# A nanobody against a bacterial Next to BRCA1 central domain-containing protein

The surface this nanobody covers is made of β-strands and a neighboring loop, where nonpolar side chains lie among polar and acidic groups. It belongs to a bacterial Next to BRCA1 central domain-containing protein, possibly represented here by a single domain. All structures and binding effects below are computed, and none has been tested experimentally.

Target: MKRLLLALAAFTLLAAPALAQDMNGSYVTLVGPSSADPGDTVTFEFYVYNGSPDAEWTTEVRFRFPETFNVLDGTYDDGGAGWSFDFSTSGDYDEYAHFIDGDGGYGEIVDGTGGTFYVTVFINPNTECGPYNLHWKQYGDEWGDPPHWIGGDLPFVMCPVATEAHTLSGVKALY

Starting nanobody: EVQLVESGGGVVQPGGSLRLSCVASRITLSNKNVAWYRQTPGNQRDWLATIFNNGYTTYADSVKGRFTVSRDNAKNTVYLQMNSLRPEDTALYYCRDTNNNYWGQGTLVTVSS

Folding the sequences together gives this model.
Amino acid sequence: MKRLLLALAAFTLLAAPALAQDMNGSYVTLVGPSSADPGDTVTFEFYVYNGSPDAEWTTEVRFRFPETFNVLDGTYDDGGAGWSFDFSTSGDYDEYAHFIDGDGGYGEIVDGTGGTFYVTVFINPNTECGPYNLHWKQYGDEWGDPPHWIGGDLPFVMCPVATEAHTLSGVKALY
Amino acid sequence: EVQLVESGGGVVQPGGSLRLSCVASRITLSNKNVAWYRQTPGNQRDWLATIFNNGYTTYADSVKGRFTVSRDNAKNTVYLQMNSLRPEDTALYYCRDTNNNYWGQGTLVTVSS
């Protein structure tokens, strides 16, 4: 594999296209964790903010994970929203957690507000160390001008450098 | 029609044990990821444990060390062994074929003194 020059290009490609979108101002923050080790089971905490300038409300949130991250569950804490949760395990190349506002109109994220979502994932023990992205999308209710979605990437690191005191032999093993 | 049927629920004292069974008909569980969940009225469903088609298992922190998921392919059955039960384990317990998104109807576990 003599052509691994894309390591630099891959990092520069983390920026999502910043096209004009009416969900503009909306974002997702990874509250944590921002790193893990192979074989871990992790619960990711995401804060989803709707900053739509056109009073478009969020009706769907998707989180997409690297292939070796297996989605197990999703929950939320956003003041009584009636989200339904699903995830794909059908052998498609996309592992995603999918929150859809259920019928009844109680669970939408109103512009200028946010909600918290939790996704639990098992990370295969054979997952390689290094940088990864968690992908997200927010879909609106199609009020106002298109486009009615926004997306982005959240950096995540497999096998982080130890941040606590360890023996020098332990640190040398990482390098 | 595909069915997953849970059984083995009941009333047990704190510290006791139960074994739940998830039996499938019209599908084969041996090549499926099968998970256990529980739910109390008015609350979101909680994931507990998964056994993957390759034999890997993983557990929620709240049950790790107390619950064990296992599979018997000859009986087309997935089990949840629950030990050291606590009152907060009282719930309706479901199994799920996560590959095809089939759910069972649930079996009730009540832990009370």

Numbering is sequential along each chain and follows no antibody scheme. Initially, the binder's framework residues Tyr37, Gln44 and Trp47 meet the target strand from Leu72 to Tyr76. Its CDR2 loop covers target Thr41, Asn70, Leu72 and Phe122, while CDR3 reaches Asp86, Phe87 and Thr89. Each trial is compared with the parent sequence, the best design up to that point.

## Trial 1: N101R

N101R, in CDR3, is predicted to weaken binding. Binder Asn101 only grazes target Asp86. Arginine could pair with that acid, but the variant cannot be placed reliably, so the contacts leave the loss unexplained. The parent sequence stays.

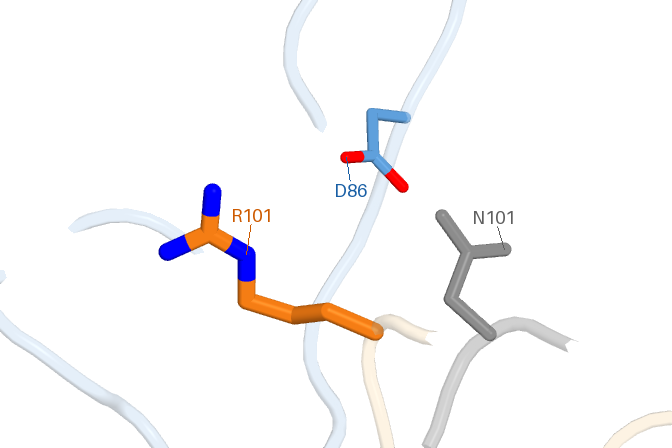
N101R near target Asp86, with the old side chain gray, the new one orange and target residues blue. Dashes in these pictures mark polar contacts in a single prediction; some don't hold up in repeat predictions, and the text doesn't count them.

## Trial 2: T50G

T50G, in CDR2, is predicted to weaken binding greatly and is dropped. Binder Thr50 rests against target Leu72, whereas the glycine variant has no dependable binding position. Removing the side chain probably leaves a gap beside the leucine.

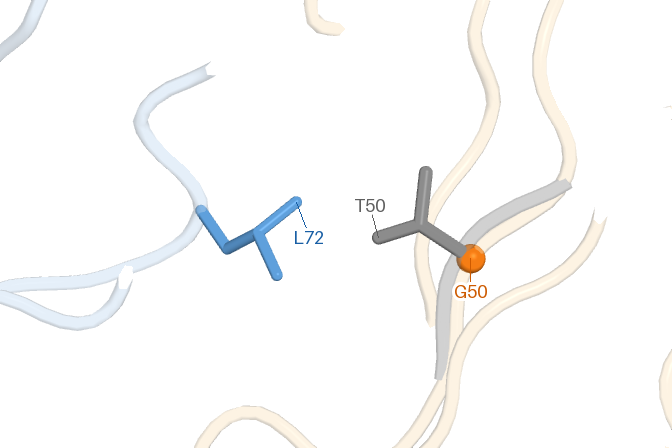
T50G, overlaid on the earlier design's pose, with target Leu72.

## Trial 3: F52Y, T98V, N101Y

Together, F52Y, T98V and N101Y are predicted to weaken binding sharply. In the parent sequence, which is kept, binder Phe52 contacts target Asn70 and Phe122, Thr98 meets Phe87 and Thr89, and Asn101 brushes Asp86. The variant's placement is uncertain, and no single replacement can be blamed.

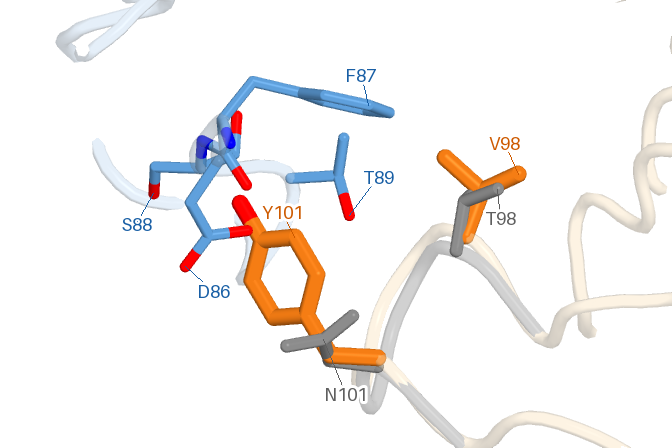
T98V and N101Y, overlaid on the earlier pose, with target Asp86 through Thr89.

## Trial 4: T98N

T98N is predicted to strengthen binding and enters the parent sequence. Binder Asn98 keeps threonine's contact with target Phe87 but loses the backbone hydrogen bond to Thr89. Meanwhile, binder Arg96 gains a hydrogen bond to the Phe87 backbone, suggesting that asparagine lets CDR3 settle more favorably.

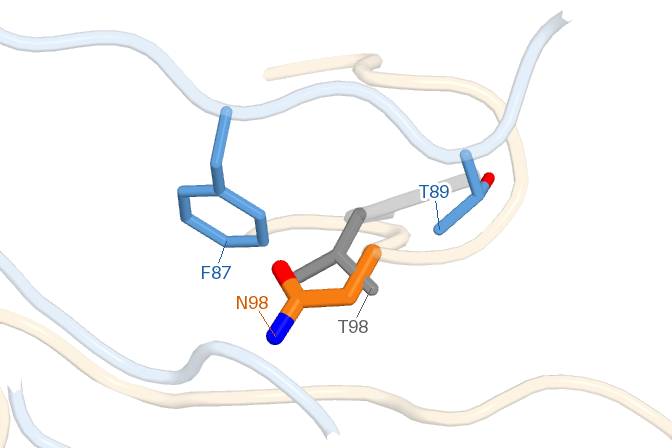
T98N with target Phe87 and Thr89.

## Trial 5: N98D, N101W

Combining N98D and N101W is predicted to weaken binding severely, so neither is kept. Binder Asn98 lies against target Phe87 and Asn101 skims Asp86, but the variant finds no convincing arrangement. Either the new charge near Asp86 or tryptophan's bulk could be responsible.

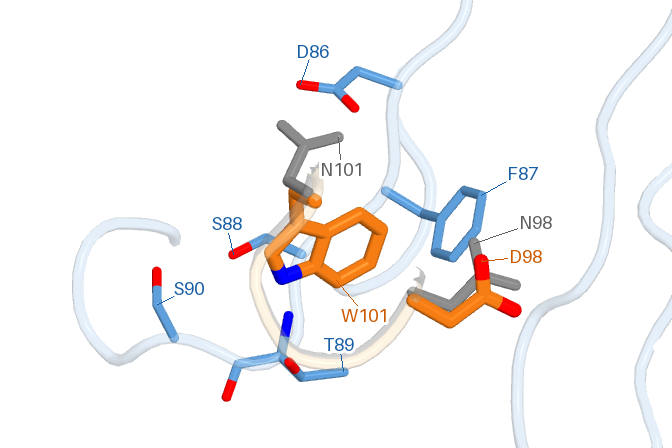
N98D and N101W, overlaid on the earlier pose, with target Asp86 through Ser90.

## Trial 6: Y56H

Y56H, in CDR2, is predicted to weaken binding markedly and is discarded. Binder Tyr56 leans on target Phe122 and Pro125, while the histidine variant cannot be positioned with confidence. A polar imidazole may suit this nonpolar patch poorly.

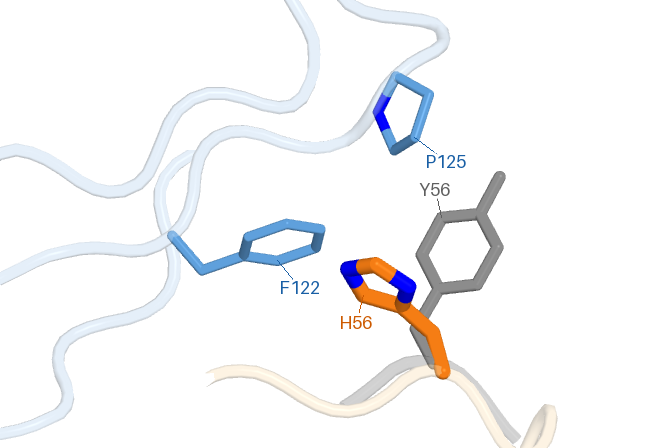
Y56H, overlaid on the earlier pose, with target Phe122 and Pro125.

## Trial 7: F52M, R96H, N101R

With F52M, R96H and N101R, binding is predicted to weaken greatly, and the parent sequence stands. Binder Phe52 spans target Asn70, Leu72 and Phe122, Arg96 forms a salt bridge with Asp86, and Asn101 just reaches that acid. No reliable complex emerges. Histidine, shorter and mostly neutral, is unlikely to preserve the bridge, though the other replacements may contribute.

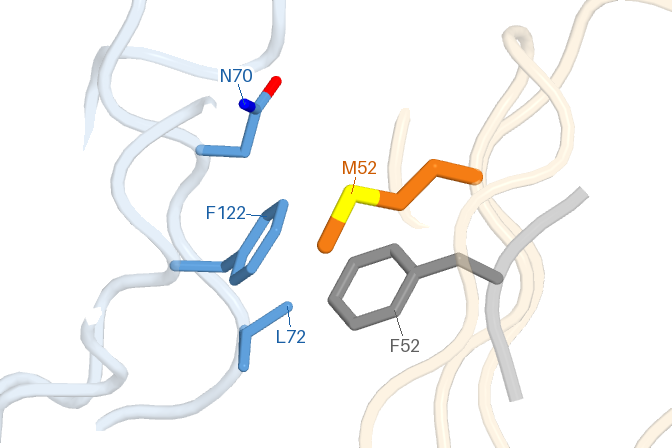
F52M with target Asn70, Leu72 and Phe122.

## Trial 8: Y56D, R96M, N99R

Y56D, R96M and N99R together are predicted to weaken binding heavily and are set aside. They replace binder residues that contact target Phe122 and Pro125, bridge to Asp86, and hydrogen-bond through the backbone to Thr89, respectively. The variant's position is unresolved. Both adding charge beside a nonpolar patch and removing the charge that pairs with Asp86 are plausible costs.

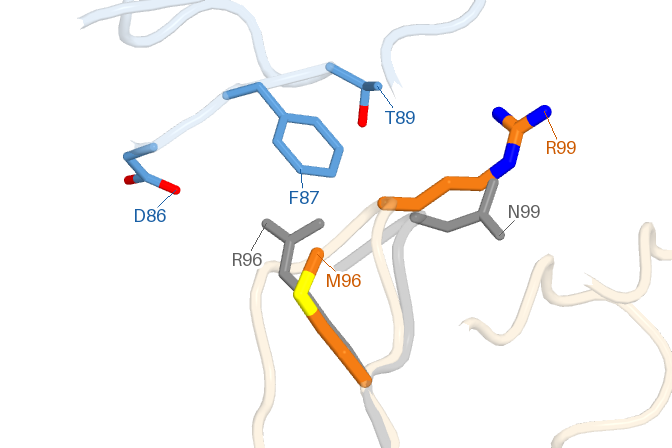
R96M and N99R, overlaid on the earlier pose, with target Asp86, Phe87 and Thr89.

## Trial 9: N98L

N98L is predicted to weaken binding, so the binder keeps Asn98. Both side chains touch target Phe87, and the contacts do not explain the difference. A more hydrophobic residue is not automatically favored beside an aromatic ring.

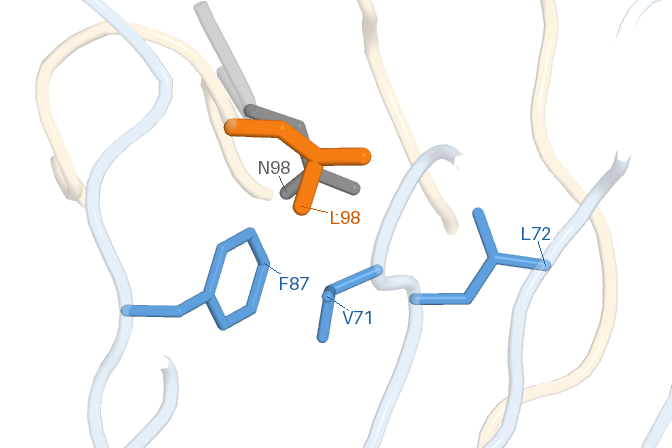
N98L with target Val71, Leu72 and Phe87.

## Trial 10: N99I

N99I, in CDR3, is predicted to weaken binding substantially and is not retained. Binder Asn99 hydrogen-bonds through its backbone to target Thr89, whereas the variant has no trustworthy placement. Branched, nonpolar isoleucine may distort CDR3 or fit poorly against this hydroxyl-rich target loop.

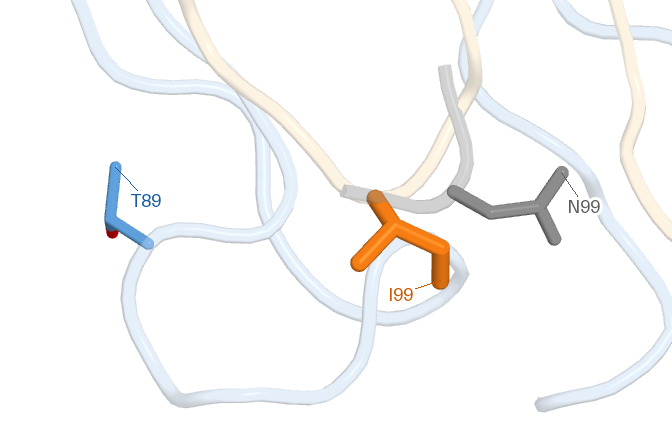
N99I with target Thr89.

## Trial 11: T58V

T58V, in CDR2, is predicted to strengthen binding and joins the parent sequence. Binder Thr58 hydrogen-bonds to target Thr41, while Val58 instead nestles against Leu72 and Phe122. Valine has nearly the same shape, with a methyl replacing the hydroxyl, so nonpolar contact appears more valuable here than the hydrogen bond.

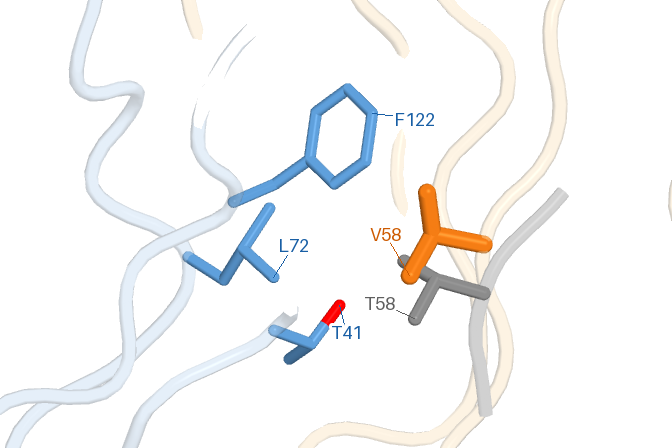
T58V with target Thr41, Leu72 and Phe122.

## Trial 12: R96L, N99I

Pairing R96L with N99I is predicted to weaken binding drastically, and both are dropped. Binder Leu96 still touches target Phe87 but loses arginine's hydrogen bond to its backbone and the Asp86 salt bridge. Ile99 gives up asparagine's light contact with target Ser88 through Ser90, and binder Asn98 loses touch with Phe87. CDR3 seems to loosen its hold.

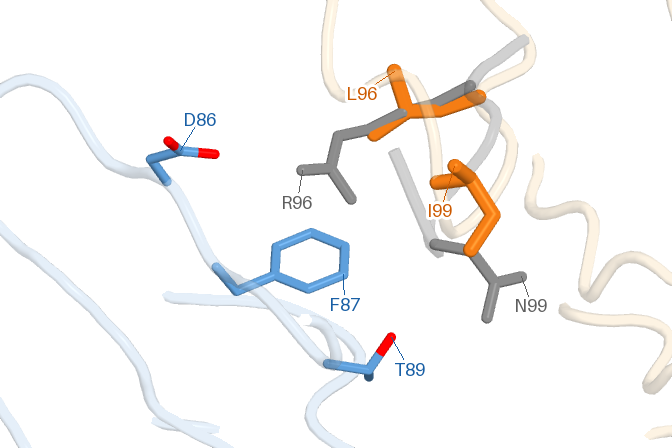
R96L and N99I with target Asp86, Phe87 and Thr89.

## Trial 13: N54E, N101R

N54E with N101R is predicted to strengthen binding, and both carry forward. Binder Asn101, which now hydrogen-bonds to target Asp86, becomes an arginine that forms a salt bridge with it and contacts Phe87 and Ser88. In CDR2, Glu54 grazes target Asn124, where Asn54 had no lasting contact. Binder Phe52 and Tyr56 also regain contact with Leu72 and Pro125, respectively.

The salt bridge is a tempting explanation, but N101R alone fared worse in trial 1. Its value may depend on Glu54 or on the intervening replacements, T98N and T58V.

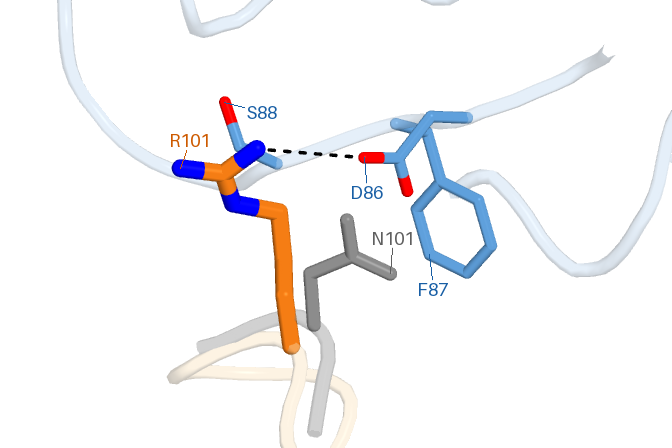
N101R with target Asp86, Phe87 and Ser88.

## Trial 14: R96L

On its own, R96L is predicted to weaken binding greatly, so the binder keeps Arg96. Leucine sustains none of arginine's contacts with target Asp86 and Phe87, and binder Arg101 loses contact with Ser88. Arg96 therefore appears to be an anchor for which Arg101 cannot substitute.

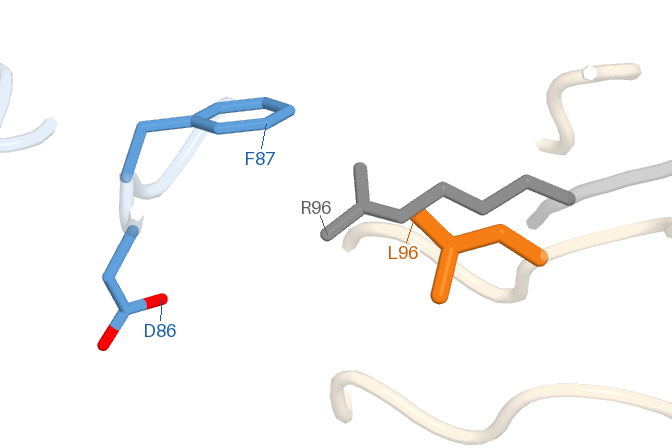
R96L with target Asp86 and Phe87.

## Trial 15: N53S, Y56P, N99D

N53S, Y56P and N99D together are predicted to strengthen binding and are adopted. Binder Asn99 only brushes target Thr89, whereas Asp99 hydrogen-bonds to it, makes a backbone hydrogen bond to Ser88 and contacts Ser90. Asn33 in CDR1 also gains contact with Thr89. Binder Pro56 keeps tyrosine's contact with Phe122 but loses Pro125, and position 53 makes no steady contact before or after. Aspartate plausibly suits the loop's hydroxyls, although its contribution is not isolated.

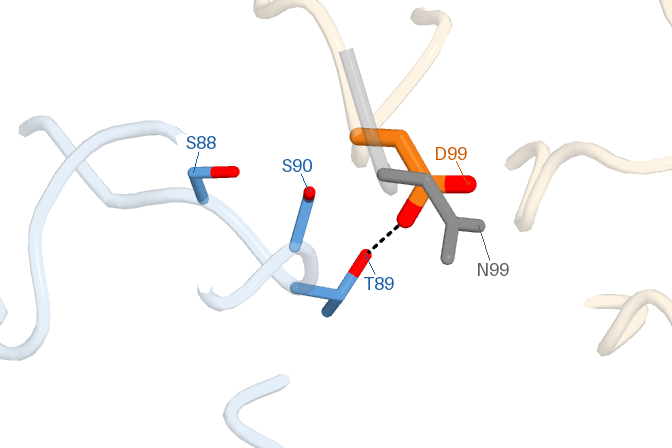
N99D with target Ser88, Thr89 and Ser90.

## The resulting design

The best design overall comes from trial 15 and carries N53S, N54E, Y56P, T58V, N98 in place of Thr98, N99D and N101R. It has a confidently modeled interface and is predicted to bind far more strongly than the start.

Final nanobody: EVQLVESGGGVVQPGGSLRLSCVASRITLSNKNVAWYRQTPGNQRDWLATIFSEGPTVYADSVKGRFTVSRDNAKNTVYLQMNSLRPEDTALYYCRDNDNRYWGQGTLVTVSS

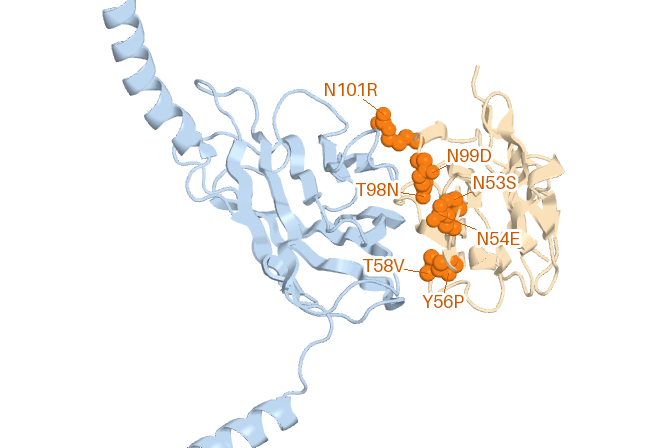
The final complex, with the target pale blue, the binder pale orange and side chains that differ from the start as orange spheres.

## What this target wants from a binder

Around target Asp86 and Phe87, the predictions favor arginine at binder position 96 and asparagine at 98. Arg101 adds another salt bridge but is favored only in combination. Along target Ser88 through Tyr93, the preferred model uses small polar residues, with binder Asn33, Asn98 and Asp99 hydrogen-bonding to Thr89, and Asn100 to Tyr93.

Over target Leu72 and Phe122, the predictions favor nonpolar contact, supplied by binder Thr50, Phe52, Pro56 and Val58. Framework residues Tyr37, Gln44 and Trp47 hold the strand from Leu72 to Tyr76, though no trial varies them. The predictions argue against glycine at binder position 50, histidine at 56, leucine at 96 or 98, and isoleucine at 99.